Client: The target is the FeS assembly SUF system protein from Micrococcaceae: MTETVQARPSQEEIEEVLKEVIDPELGVNIVDLGLLYGMRWDDNGVLILDLTLTTAACPLQDVIEEQVEANLDSVVAEWRVNWVWMPPWDPNALLRTVAI

The starting nanobody, numbered sequentially along its chain: EVQLQASGGGFVQPGGSLRLSCAASGATLRTLAAGWFRQAPGKEREFVSAISTIGGETHYYADSVKGRFTISRDNSKNTVYLQMNSLRAEDTATYYCAWLVVLSGGRLENYWGQGTQVTVSS

Consultant: Every structure and every effect on binding discussed here is computed, not measured.

Client: The first candidate changes the binder's Leu100 to Ile and Arg107 to Leu, both in CDR3. What happens?

Consultant: Predicted affinity falls sharply, and no reliable pose emerges. In the starting design, Leu100 only grazes target Leu95, and Arg107 grazes target Asn29 and Asp32. Such light contacts don't explain the loss, so the start remains the running best.

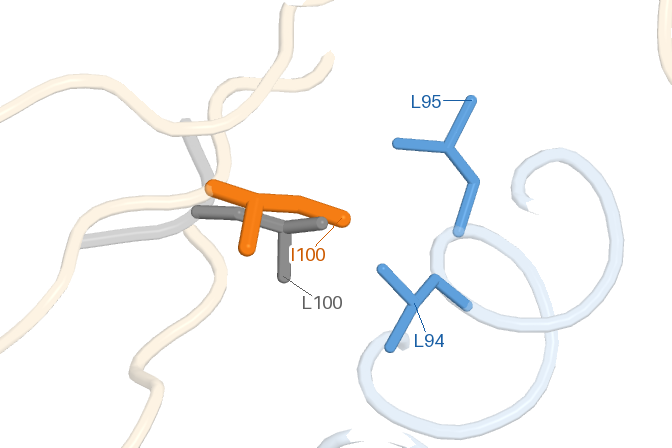
Leu100 to Ile near target Leu94 and Leu95, with the old side chain gray, the new one orange and target residues blue. Only one of the repeated predictions is pictured each time, with dashes for its possible hydrogen bonds; the text goes by what most predictions agree on, which may be fewer bonds.

Client: What about Ala50 to Pro, in CDR2?

Consultant: Predicted affinity rises, making this the running best. Ala50 hardly reaches target Leu95, whereas proline's nonpolar ring rests against it. The binder's Phe37 gains contact with that leucine while its Ala33 and Tyr60 lose theirs, and its Leu32 and Ser52 pick up target Leu94 and Pro91, respectively. The benefit may come from this wider resettling.

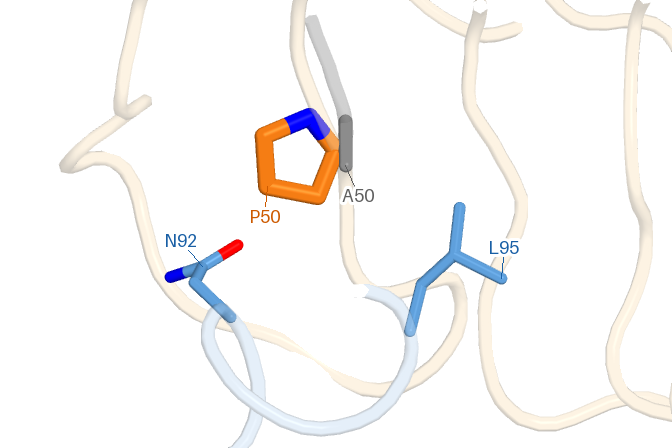
Ala50 to Pro near target Asn92 and Leu95, with the old binder laid onto the new pose.

Client: Next, Thr58 to Leu in CDR2, with Leu100 to Trp?

Consultant: There is a steep fall in predicted affinity, with no dependable pose. In the running best, Thr58 brushes target Asn92, and Leu100 nestles against target Leu94, Leu95 and Val98. Tryptophan may be too bulky for that hydrophobic patch, though either change could be responsible.

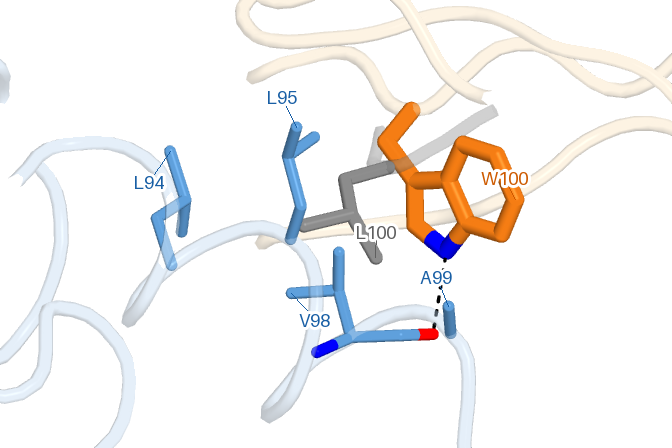
Leu100 to Trp beside target Leu94, Leu95, Val98 and Ala99.

Client: And Arg30 to Pro in CDR1, with Leu100 to Pro?

Consultant: Predicted affinity falls a long way, and the pose becomes uncertain. Arg30 lies against target Leu26 and hydrogen-bonds to its backbone. Proline cannot donate that bond, and at position 100 it has less reach than leucine. Either proline might also distort its loop.

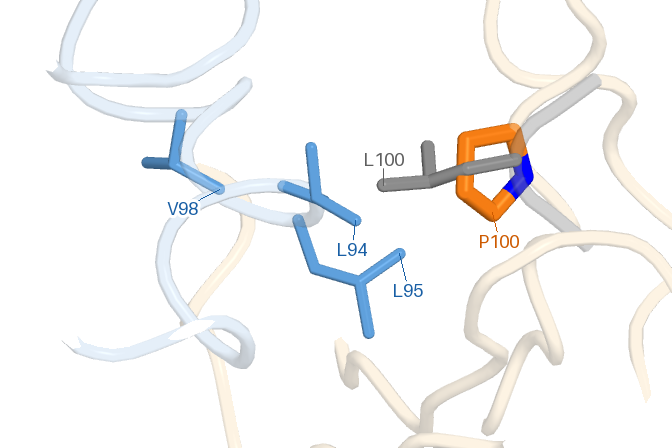
Leu100 to Pro beside target Leu94, Leu95 and Val98.

Client: How does Ala34 to Met, in CDR1, fare alone?

Consultant: It brings a large fall in predicted affinity and no trustworthy pose. Ala34 only skims target Leu95, so there is little contact to lose. Perhaps the longer methionine crowds the interface or the nanobody's own interior.

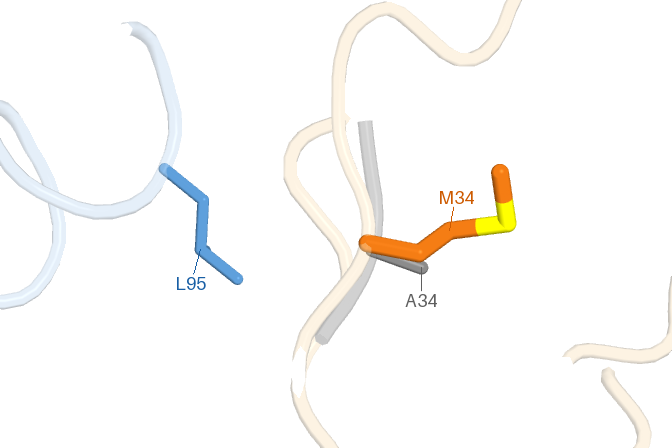
Ala34 to Met near target Leu95, with the variant laid onto the earlier pose.

Client: Suppose the binder's Leu32, in CDR1, goes to Met, and Leu100 to Ser?

Consultant: Predicted affinity falls heavily, without a convincing pose. Both leucines lean on target Leu94, and Leu100 also covers target Leu95 and Val98. Methionine stays hydrophobic, so small, polar serine is the likelier culprit, but the two aren't separated.

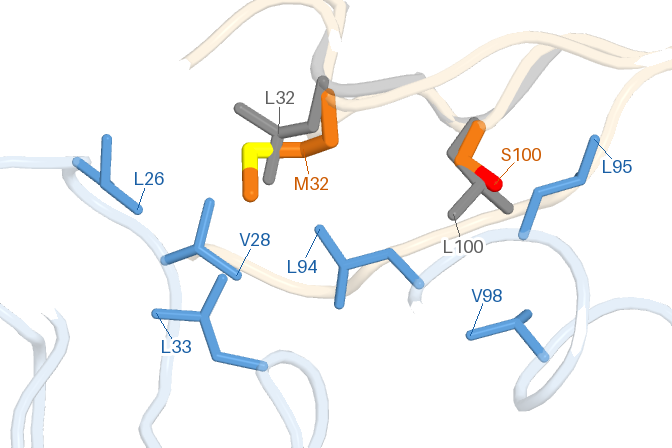
Leu32 to Met and Leu100 to Ser near target Leu26, Val28, Leu94, Leu95 and Val98, with the variant laid onto the earlier pose.

Client: What of Leu100 to Gly with Gly105 to Ser, both in CDR3?

Consultant: Predicted affinity falls far below the running best, and no clear pose forms. Gly105 makes only glancing contact with target Ile22. Glycine at 100 leaves no side chain to cover the target's hydrophobic patch, which plausibly matters more.

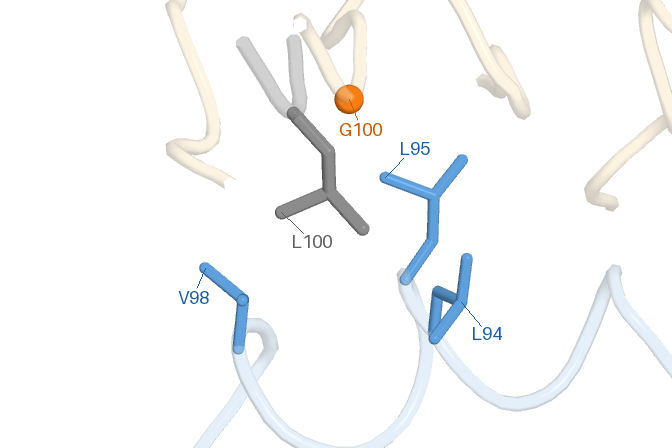
Leu100 to Gly beside target Leu94, Leu95 and Val98.

Client: In CDR2, Ile54 to Phe and Gly56 to His?

Consultant: Predicted affinity falls. Ile54 touches target Leu26 and Pro91; phenylalanine keeps Pro91 but trades Leu26 for Trp89 and Leu94. Gly56 grazes target Asn92, while histidine finds no lasting partner. The binder's Pro50 also leaves target Leu95, and its Ser52 loses both packing and a backbone hydrogen bond with Asn92. The added bulk may unseat the loop.

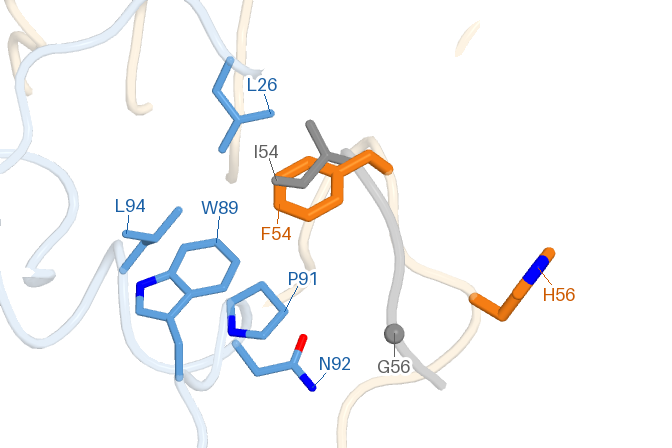
Ile54 to Phe and Gly56 to His near target Leu26, Trp89, Pro91, Asn92 and Leu94.

Client: Now Ser52 to Asn in CDR2, with Asn110 to Ile in CDR3?

Consultant: Predicted affinity rises, and this replaces the running best, carrying Pro50 along. Like serine, Asn52 touches target Pro91 and bonds through its backbone to target Asn92, though it no longer packs there. Asn110 meets target Ala99, whereas Ile110 lies against target Leu95 and Val98. Nearby, the binder's Pro50 shifts from target Leu95 to Asn92, and its Leu32 from Leu94 to Leu26. A hydrophobic residue on a hydrophobic helix face is an appealing explanation, but this pair alone can't establish it.

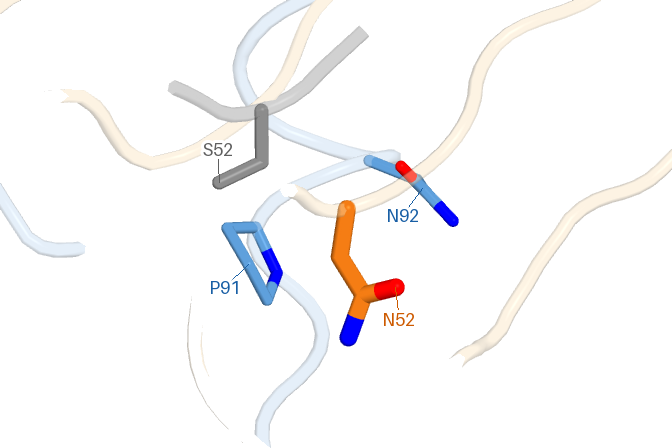
Ser52 to Asn beside target Pro91 and Asn92.

Client: What does Ile51 to Thr, in CDR2, do?

Consultant: It makes predicted affinity fall. Ile51's backbone hydrogen-bonds to target Asn92, while threonine scarcely touches that residue, and a new contact between binder Phe47 and target Leu95 doesn't compensate. Isoleucine's side chain probably helps hold the backbone in position.

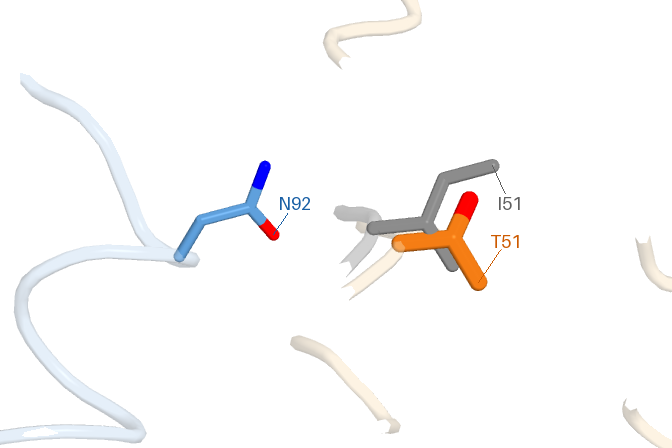
Ile51 to Thr beside target Asn92.

Client: And Arg30 to Pro with Ile110 to Asn?

Consultant: Predicted affinity falls steeply, leaving no credible pose. The changes remove both Arg30's bond to target Leu26 and Ile110's hydrophobic cover of target Leu95 and Val98. Earlier designs hold a pose with Asn110, which casts suspicion on the proline.

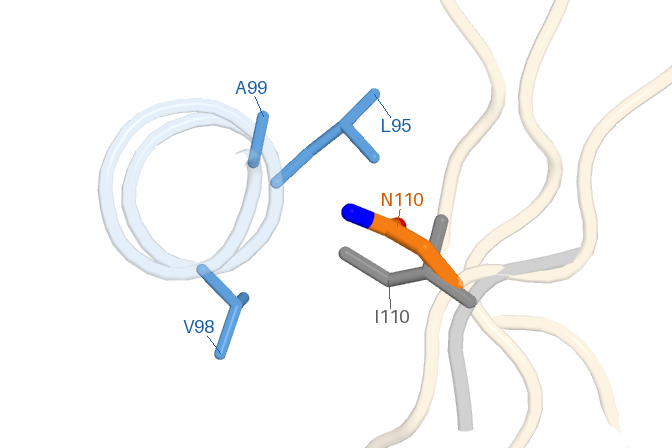
Ile110 to Asn near target Leu95, Val98 and Ala99, with the variant laid onto the earlier pose.

Client: How about Leu108 to Phe, in CDR3?

Consultant: The fall in predicted affinity is large. Leu108 fits against target Val28, Asp32 and Leu33. Phenylalanine keeps Val28 but swaps the other two for Leu94 and Val98. Both side chains are hydrophobic, so shape seems to matter here.

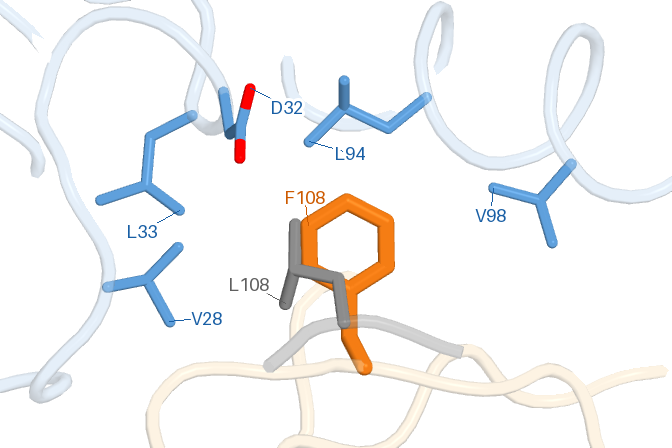
Leu108 to Phe among target Val28, Asp32, Leu33, Leu94 and Val98.

Client: Then Arg30 to Ile with Leu100 to Gln?

Consultant: Predicted affinity falls drastically, and the binder adopts a different pose. Ile30 has no stable contact in place of arginine's bond to target Leu26. Gln100 gives up leucine's packing against target Leu94 and hydrogen-bonds to the backbone of target Trp85. Losing both original contacts may be what dislodges the binder.

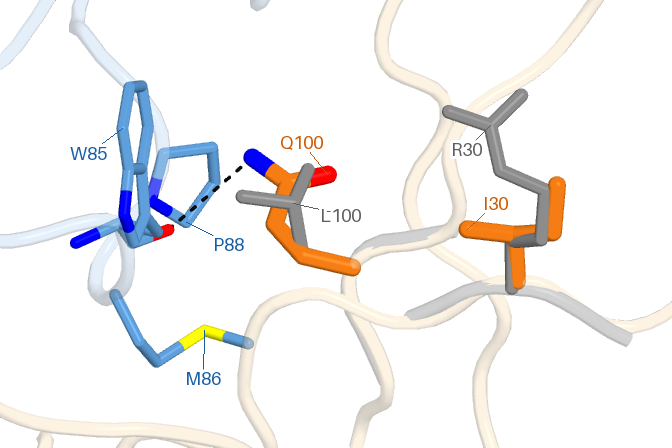
Leu100 to Gln and Arg30 to Ile, with target Trp85, Met86 and Pro88 and the old binder laid onto the new pose.

Client: What if Leu100 to Gln is paired with Asn52 to Ser?

Consultant: Predicted affinity falls sharply, and the pose is unresolved. Asn52 contacts target Pro91 and Asn92, but serine does so too in an earlier running best. That points toward polar glutamine being a poor match for target Leu94.

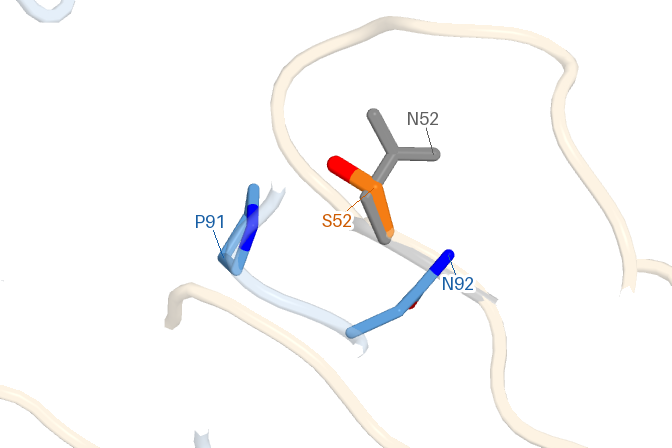
Asn52 to Ser near target Pro91 and Asn92, with the variant laid onto the earlier pose.

Client: And the binder's Ala98 to Tyr, in CDR3?

Consultant: Predicted affinity falls a great deal, with no settled pose. The alanine sits just within reach of target Leu95, and there is probably no room for an aromatic ring.

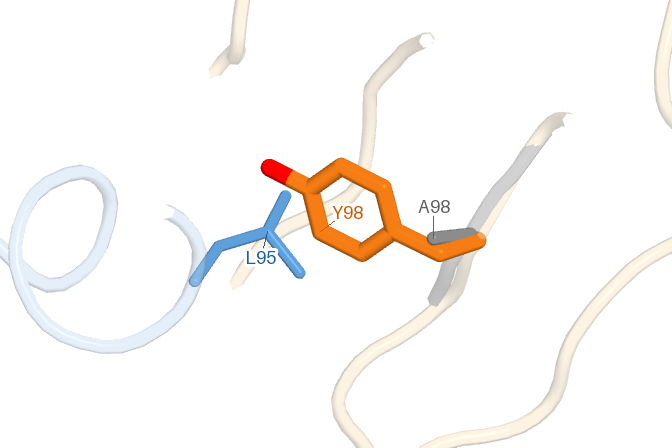
Ala98 to Tyr near target Leu95, with the variant laid onto the earlier pose.

Client: What about Ala98 to Val, together with Ile51 to Leu?

Consultant: Here predicted affinity falls. The new valine packs more fully against target Leu95 than alanine does, and binder Ile54 gains target Leu26, but Leu51 loses the backbone bond to target Asn92. Threonine loses it too, so position 51 may be responsible, although valine's own effect is unknown.

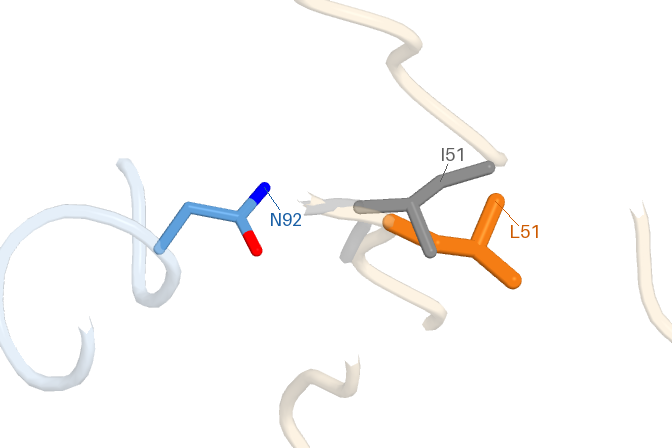
Ile51 to Leu beside target Asn92.

Client: Suppose Pro50 goes to Ala and Asn52 to Ser?

Consultant: Predicted affinity rises, giving a new running best that retains Ile110. Ala50 rests on target Asn92 as proline does, and Ser52 keeps the backbone bond to that residue while losing asparagine's contact with target Pro91. These contacts don't account for the gain.

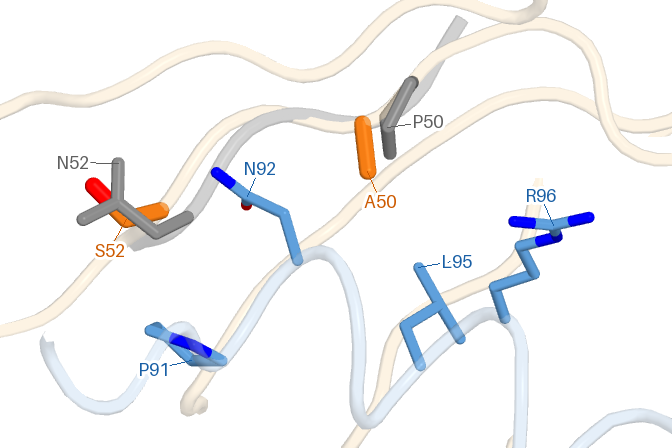
Pro50 to Ala and Asn52 to Ser near target Pro91, Asn92, Leu95 and Arg96.

Client: And Ala50 to Ile with Ser52 to Gly?

Consultant: Predicted affinity falls substantially. Ile50 adds target Leu95 to alanine's contact with Asn92, but Gly52 loses touch with the target. The backbone bonds from binder residues 51, 52 and 58 to Asn92 all disappear, as does binder Ala33's contact with target Pro91. New bonds from binder Gly106 and Leu108 to target Asn29 and Asp32 don't make up for it. Extra bulk or extra flexibility may displace CDR2.

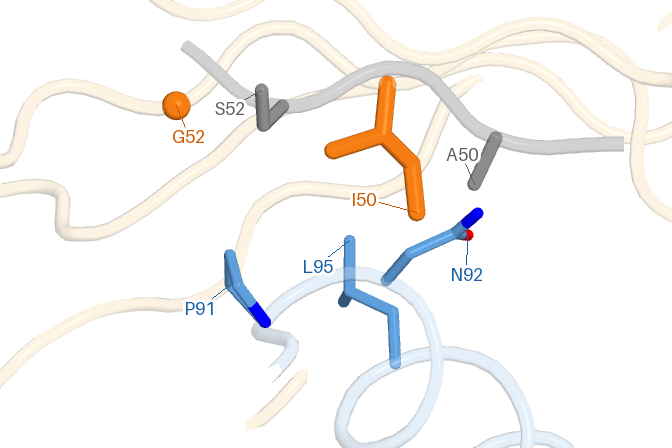
Ala50 to Ile and Ser52 to Gly near target Pro91, Asn92 and Leu95.

Client: Which design is best overall?

Consultant: The one with Ala50 and Ser52 restored: EVQLQASGGGFVQPGGSLRLSCAASGATLRTLAAGWFRQAPGKEREFVSAISTIGGETHYYADSVKGRFTISRDNSKNTVYLQMNSLRAEDTATYYCAWLVVLSGGRLEIYWGQGTQVTVSS

Its modelled interface is confident, and its predicted affinity is far above the start's. The only remaining difference is Asn110 to Ile, which isolates that change as the source of the gain. Ile110 now covers target Leu95, Val98 and Ala99.

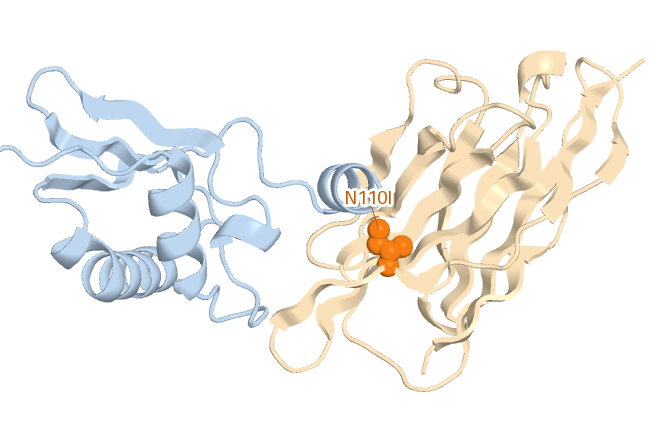
The final complex, target pale blue and binder pale orange, with the side chain that differs from the start as orange spheres.

Client: So what does this target want from a binder?

Consultant: The predictions favor well-fitted hydrophobic cover for the target's helix face at Leu94, Leu95, Val98 and Ala99. The binder supplies it through Ile110 and Leu100, supported by framework Phe37 and Trp112. Every candidate replacing Leu100 fares far worse, though each carries a second change.

Target Asn92 is the polar anchor, bonded by the backbones of binder Ile51, Ser52 and Thr58. The predictions favor isoleucine at 51 and, alongside Ile110, the small pair Ala50 and Ser52. At the edges, they favor keeping binder Arg30 to donate a hydrogen bond to target Leu26, Ile54 against target Trp89 and Pro91, and Leu108 against target Val28 and Asp32.

They disfavor large side chains at binder positions 34 and 98, phenylalanine at 108, and changes that pull CDR2 off Asn92, even when new contacts appear elsewhere.